Variants of a nanobody designed against ribosomal protein uL14

Target, eukaryotic large ribosomal subunit protein uL14: MSKRGRGGSSGAKFRISLGLPVGAVINCADNTGAKNLYIISVKGIKGRLNRLPSAGVGDMVMATVKKGKPELRKKVHPAVVIRQRKSYRRKDGVFLYFEDNAGVIVNNKGEMKGSAITGPVAKECADLWPRIASNAGSIA

Starting nanobody (VHH), numbered sequentially along the chain like the target: EVQLVESGGGLVQPGRSLTLSCAASGFTSGDIFMGWYRQAPGKQRELVAAILGDATYIADSVKGRFTISRDNAKNSIYLQMNSLRPEDTALYYCAALDLDVKRFYWGQGTQVTVSS

All structures and effects on binding were computed rather than measured.

Round 1. In the Asp31Asn variant, recognition of the target was predicted to be far poorer than in the parent (the best design so far, here the starting nanobody). Asp31, in the binder's CDR1, had rested against target Lys66 and formed a salt bridge with it. The variant could not be placed reliably on the target. Asparagine is similar in size but neutral, so the charge probably mattered in this parent. The swap was not kept.

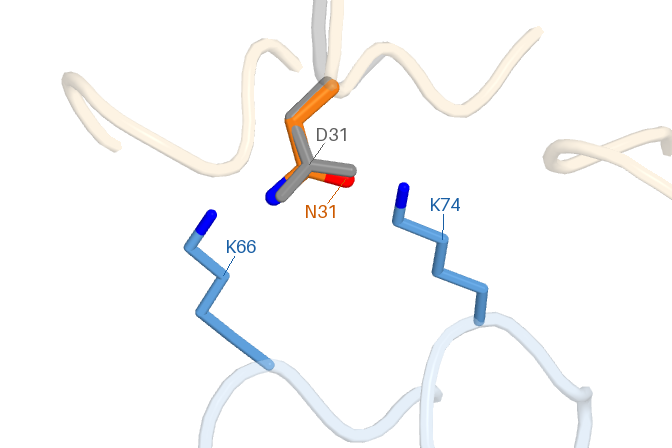
Asp31Asn laid onto the parent's pose, with the old side chain in gray, the new one in orange and target Lys66 and Lys74 in blue. The close-ups each come from a single predicted structure, whose polar contacts are dashed; the text follows the consensus of the predictions, so the two can differ.

Round 2. The affinity of the Leu99Ile/Phe104Tyr variant was estimated to be lower than that of the parent, which was retained. In CDR3, Leu99 had contacted target Tyr38 and Lys66, with a backbone hydrogen bond to Tyr38, while Phe104 had covered target Val22 and Gly23. No dependable model emerged. Branching next to the backbone at position 99, or a hydroxyl on the nonpolar patch beneath position 104, may have been unfavorable.

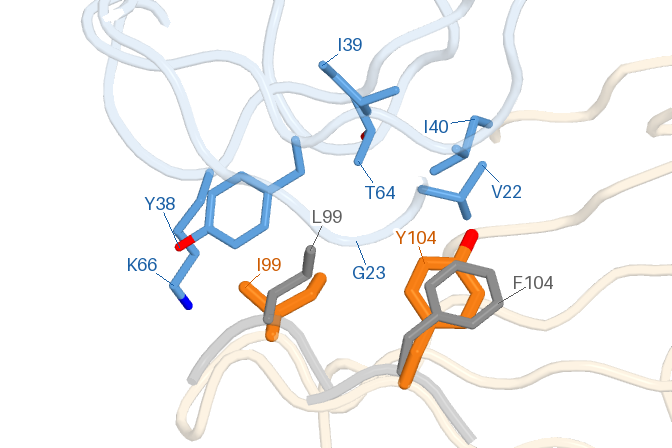
Leu99Ile and Phe104Tyr laid onto the parent's pose, near target Val22, Gly23, Tyr38 and Lys66.

Round 3. Following Asp31Asn, Phe33Leu and Val101Ala, the complex showed severely impaired predicted binding, and the swaps were dropped. Phe33 in CDR1 had lain against target Ile40, whereas Val101 in CDR3 had made no lasting contact. The new contacts were uncertain. Asp31Asn alone had caused a large decline, so the result said little about the other swaps.

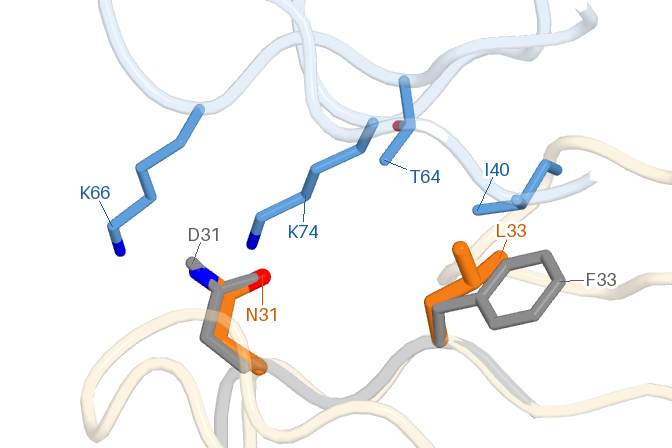
Asp31Asn and Phe33Leu laid onto the parent's pose, near target Ile40, Thr64, Lys66 and Lys74.

Round 4. With Tyr57Lys and Lys102Phe, modelled binding deteriorated versus the parent, and neither swap was kept. Tyr57 in CDR2 had met target Met62 and Val76, and Lys102 in CDR3 had lain along target Val25 and Tyr38. The variant's position was unresolved. A charged lysine would plausibly suit the hydrophobic methionine and valine poorly, although its effect was not isolated.

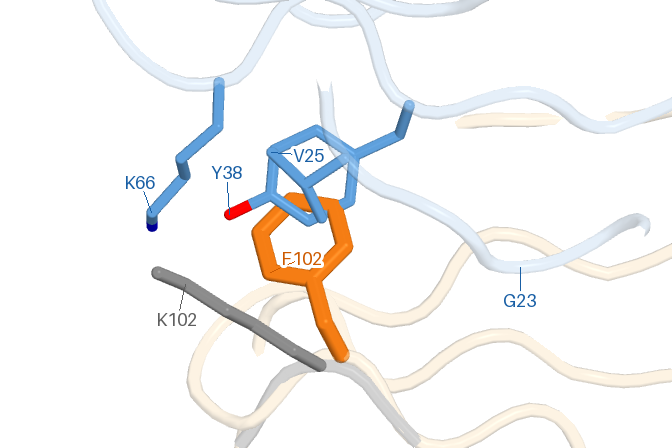
Lys102Phe laid onto the parent's pose, near target Gly23, Val25, Tyr38 and Lys66.

Round 5. In the Asp100Thr/Lys102Leu variant, predicted recognition of the target was far poorer, and the parent stood. Asp100 in CDR3 had formed a salt bridge with target Lys66, which neutral threonine cannot do. Leucine shortened the side chain facing target Val25 and Tyr38 and removed its charge. Either swap could have contributed, and no trustworthy structure showed the new contacts.

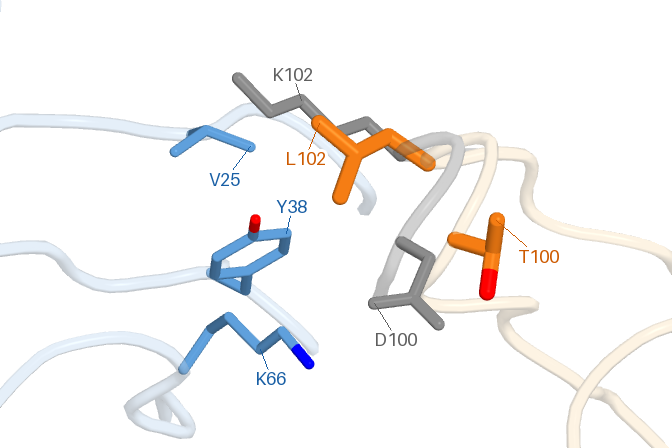
Asp100Thr and Lys102Leu laid onto the parent's pose, near target Val25, Tyr38 and Lys66.

Round 6. The Tyr57Gly variant's affinity was estimated to be far lower than the parent's, and it was set aside. Glycine removed the whole side chain that had covered target Met62 and Val76, and the binder no longer had a well-defined placement. This single swap suggested that the ring was an important hydrophobic anchor, though added backbone flexibility may also have counted.

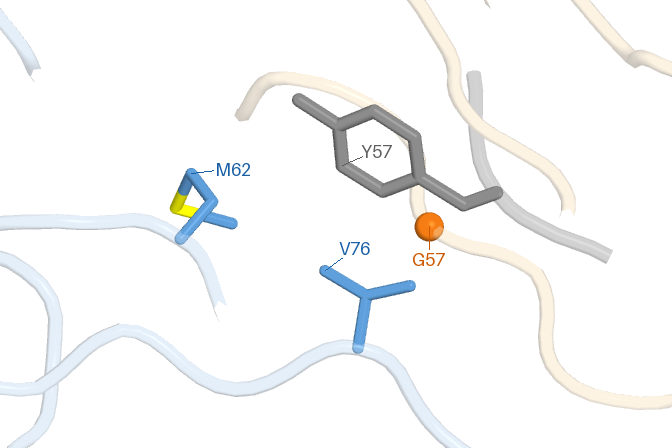
Tyr57Gly with target Met62 and Val76.

Round 7. Following Tyr57Met and Phe104Tyr, the complex showed greatly impaired binding in the prediction, leaving the parent in place. The swaps altered the aromatic residues facing target Met62 and Val76 and target Val22 and Gly23, respectively, and the resulting geometry was uncertain. Flexible methionine may have been a poor substitute for a flat ring, but Phe104Tyr could equally have been responsible.

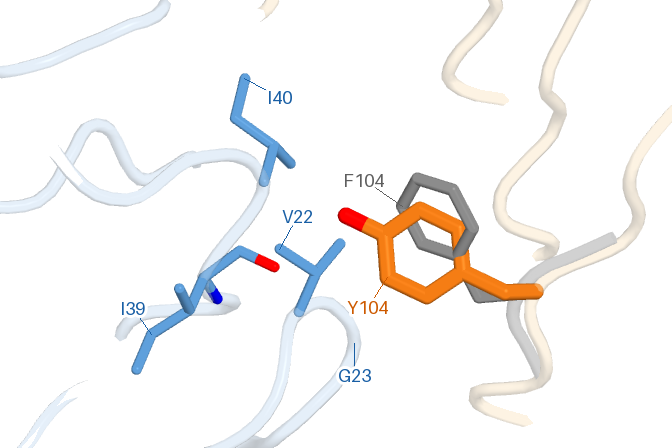
Phe104Tyr laid onto the parent's pose, near target Val22, Gly23, Ile39 and Ile40.

Round 8. With Ala55Gly and Leu99Asn, computed binding weakened versus the parent, and both were discarded. Ala55 in CDR2 had only grazed target Lys74, whereas Leu99 had sat against target Tyr38 and Lys66. No reliable complex was obtained. A polar amide probably matched the tyrosine ring and lysine stem less well than leucine, although glycine might also have loosened CDR2.

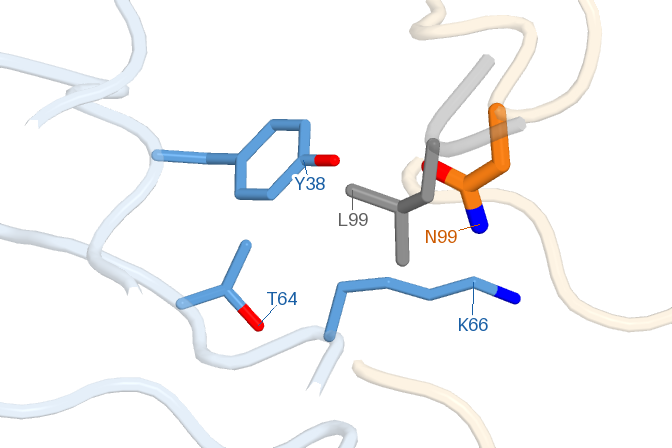
Leu99Asn laid onto the parent's pose, near target Tyr38, Thr64 and Lys66.

Round 9. In the Asp31Leu/Phe33Tyr variant, recognition was predicted to be poorer, so the parent remained. Leucine could not reproduce the salt bridge from Asp31 to target Lys66, and tyrosine added a hydroxyl to the ring that had met nonpolar target Ile40. Both were plausible costs, but the variant's contacts could not be established.

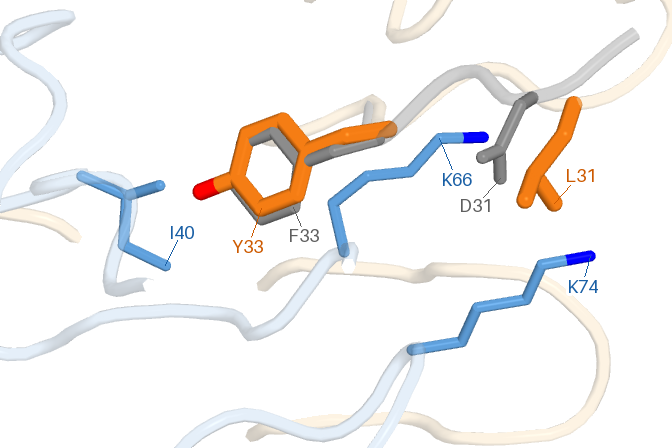
Asp31Leu and Phe33Tyr laid onto the parent's pose, near target Ile40, Lys66 and Lys74.

Round 10. The affinity of the Phe33Leu/Leu52Ile/Lys102His variant was estimated to be higher than the parent's, and it became the new parent. Leu33 kept the contact with target Ile40 and also reached target Thr64. In CDR2, Ile52 stayed against target Lys74 but gave up Thr64, which binder Leu99 now touched. His102 lost target Val25 but remained against target Tyr38 and formed a hydrogen bond to it. Repacking around Thr64 or the new bond may have helped; no swap could be credited alone.

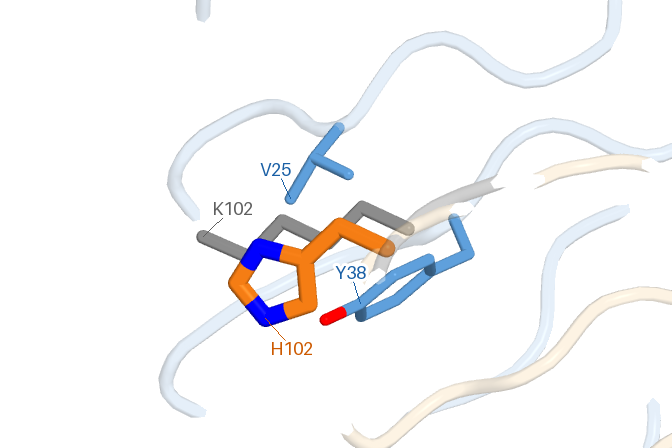
Lys102His with target Val25 and Tyr38.

Round 11. Following Asp31Asn and His102Pro, the complex showed essentially unchanged predicted binding, and the parent was kept. Binder positions 31 and 100 lost their salt bridges to target Lys66, Asn31 merely brushed target Lys74, and Leu99 left target Thr64 and Lys66. Pro102 lay against target Tyr38 and Lys66, with a backbone hydrogen bond to Tyr38 replacing the histidine's bond. These contacts may have offset the losses, or this parent may have depended less on Asp31 than the starting design did.

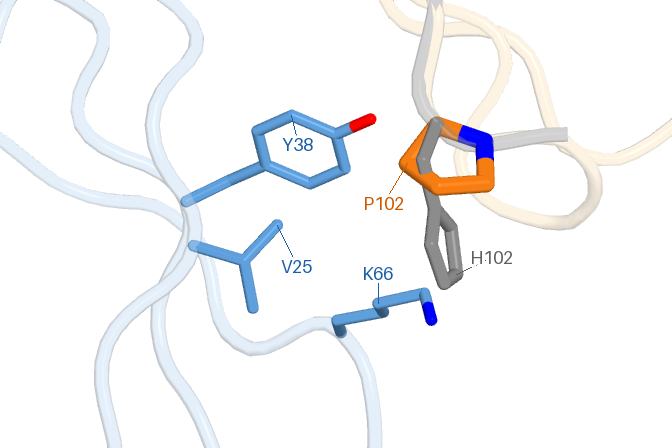
His102Pro with target Val25, Tyr38 and Lys66.

Round 12. With Asp31Asn, Ile58Val and Leu99Phe, modelled binding declined versus the parent, and none was carried forward. Phe99 retained the leucine's target neighbors but lost the backbone hydrogen bond to Tyr38. Neither Asn31 nor Asp100 formed a salt bridge with target Lys66, and binder position 58 made no steady contact before or after. Binder Ala55 settled against target Lys74, while Leu33 parted from target Thr64 and Gln44 from target Lys46. The lost polar interactions offered a likely explanation.

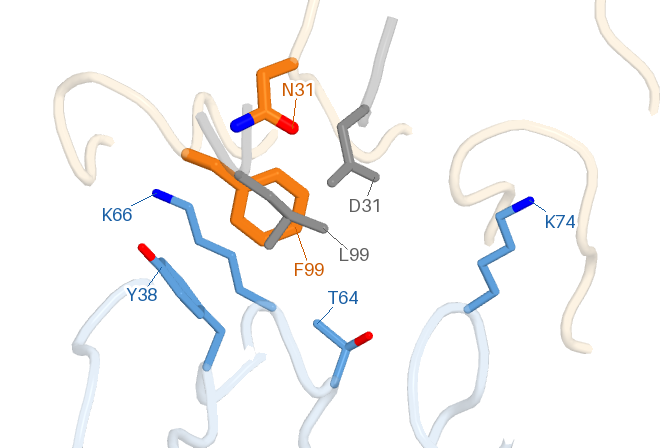
Asp31Asn and Leu99Phe with target Tyr38, Thr64, Lys66 and Lys74.

Round 13. In the Leu97Thr/Phe104Tyr variant, computed recognition of the target was far poorer, and the parent was unchanged. Leu97 in CDR3 had pressed against target Tyr38, and Phe104 against target Val22 and Gly23. The variant had no credible placement. Both swaps added polarity at nonpolar contacts, which may explain the decline. Every variant containing Phe104Tyr had ranked lower, but that swap was never tested alone.

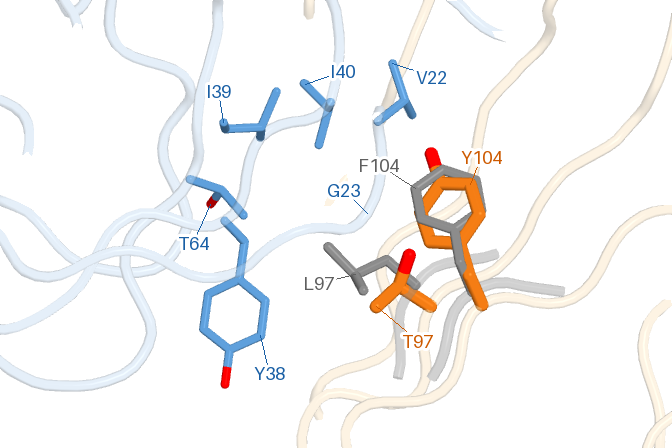
Leu97Thr and Phe104Tyr laid onto the parent's pose, near target Val22, Gly23 and Tyr38.

Round 14. The His102Tyr variant's affinity was estimated to be lower than the parent's, and the swap was dropped. Tyr102 contacted target Tyr38 and Lys66 but lacked the histidine's hydrogen bond. Binder Asp31 lost its salt bridge, Leu33 left target Thr64, and Arg45 left target Leu52. The larger ring may have shifted the binder, at a cost exceeding the gains from binder Leu47 touching target Met62 and binder Asp60 hydrogen bonding to target Asn108.

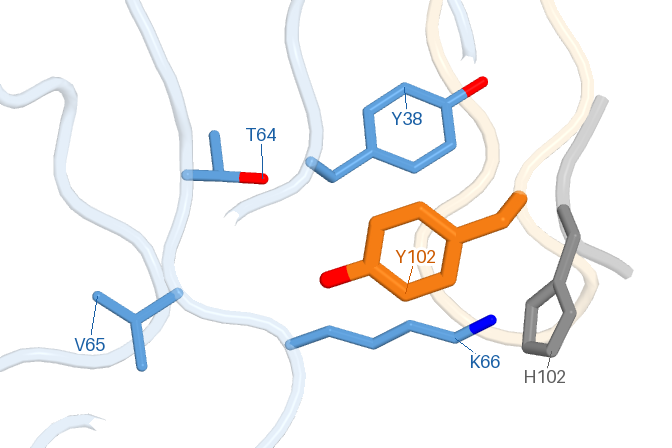
His102Tyr, with the parent laid onto the variant's pose, near target Tyr38, Thr64, Val65 and Lys66.

Round 15. Following Asp31Gln, the complex was predicted to show impaired binding, and the parent stayed. The salt bridge to target Lys66 gave way to a glancing contact with target Arg73, and binder Leu99 withdrew from target Thr64 and Lys66. As in round 1, a neutral amide introduced by itself seemed unable to replace the carboxylate.

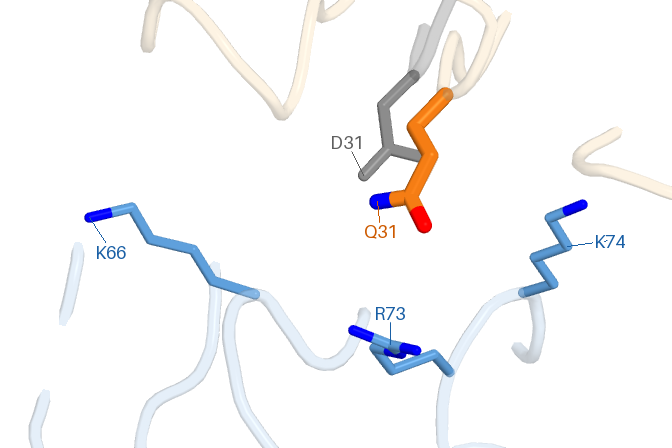
Asp31Gln with target Lys66, Arg73 and Lys74.

Round 16. With Asp54Gly, predicted binding improved over the parent, and the swap was carried forward. Neither aspartate nor glycine at this CDR2 position made a steady contact with the target, so the contacts did not explain the result. Glycine may have eased the conformation of the loop.

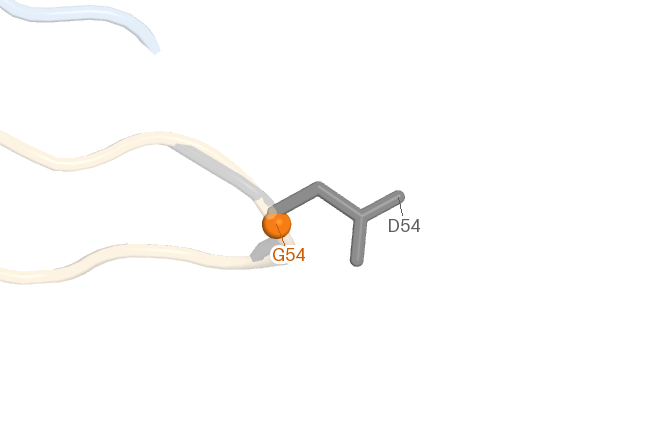
Asp54Gly, with no target residue close enough to be drawn.

Round 17. In the Ala55Ser/His102Lys variant, recognition was predicted to be better than in the Gly54 parent, and both swaps were kept. Where Ala55 had scarcely reached target Lys74, Ser55 formed a hydrogen bond to its backbone. Lys102, the starting residue, lay against target Tyr38 without the histidine's hydrogen bond, and binder Gln44 lost a hydrogen bond to the backbone of target Lys46. The serine hydroxyl was a plausible source of the gain, but the swaps were not separated.

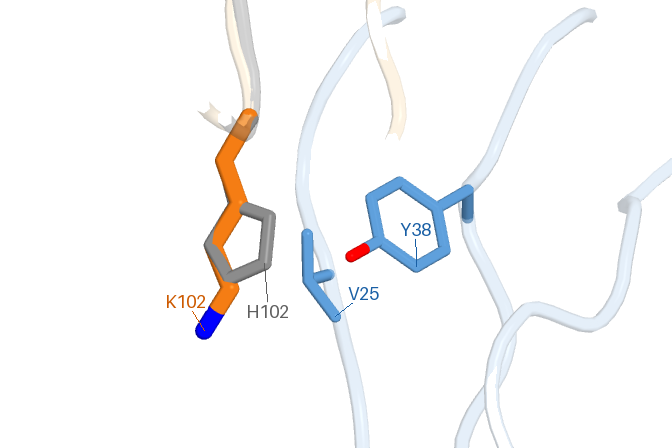
His102Lys with target Val25 and Tyr38.

The round 17 variant ranked highest in the series, with a confidently modelled interface and far better predicted binding than the start. It differed from the start by Phe33Leu, Leu52Ile, Asp54Gly and Ala55Ser.

Final nanobody: EVQLVESGGGLVQPGRSLTLSCAASGFTSGDILMGWYRQAPGKQRELVAAIIGGSTYIADSVKGRFTISRDNAKNSIYLQMNSLRPEDTALYYCAALDLDVKRFYWGQGTQVTVSS

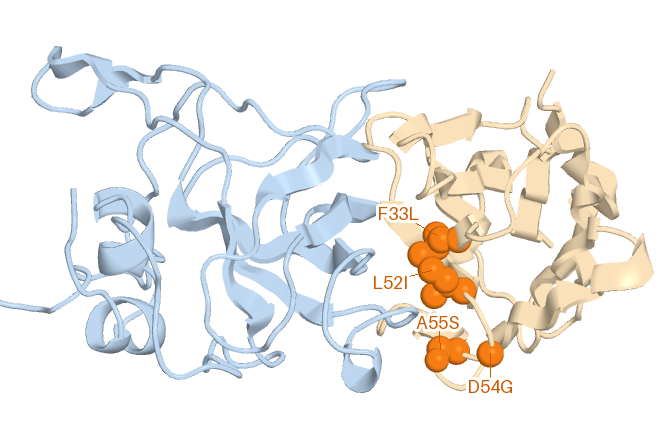
The final complex, with the target in pale blue, the binder in pale orange and side chains differing from the start as orange spheres.

Overall, the predictions favored a binder that met target Lys66 with acidic side chains, Asp31 and Asp100, and covered the nearby nonpolar surface. That cover came from binder Leu97 and Leu99 on target Tyr38, Leu33 on target Ile40 and Thr64, Tyr57 on target Met62 and Val76, and Phe104 on target Val22 and Gly23. In CDR2, the favored combination was Ile52 against target Lys74 and Lys75, glycine at position 54, and a small hydrogen-bonding side chain at position 55. Binder position 102 accommodated lysine, histidine or proline beside target Tyr38 in particular combinations. Framework residues Tyr37, Gln44, Arg45, Leu47 and Trp106 also contacted the target but were never varied.

The predictions disfavored glycine at binder position 57, tyrosine in place of His102, and neutral residues at position 31, which were tolerated only in the variant carrying Pro102. On the weaker evidence of combined swaps, they also argued against other replacements of Tyr57, removing the charge of Asp100, reshaping Leu99, and adding polar groups at positions 33, 97, 99 or 104.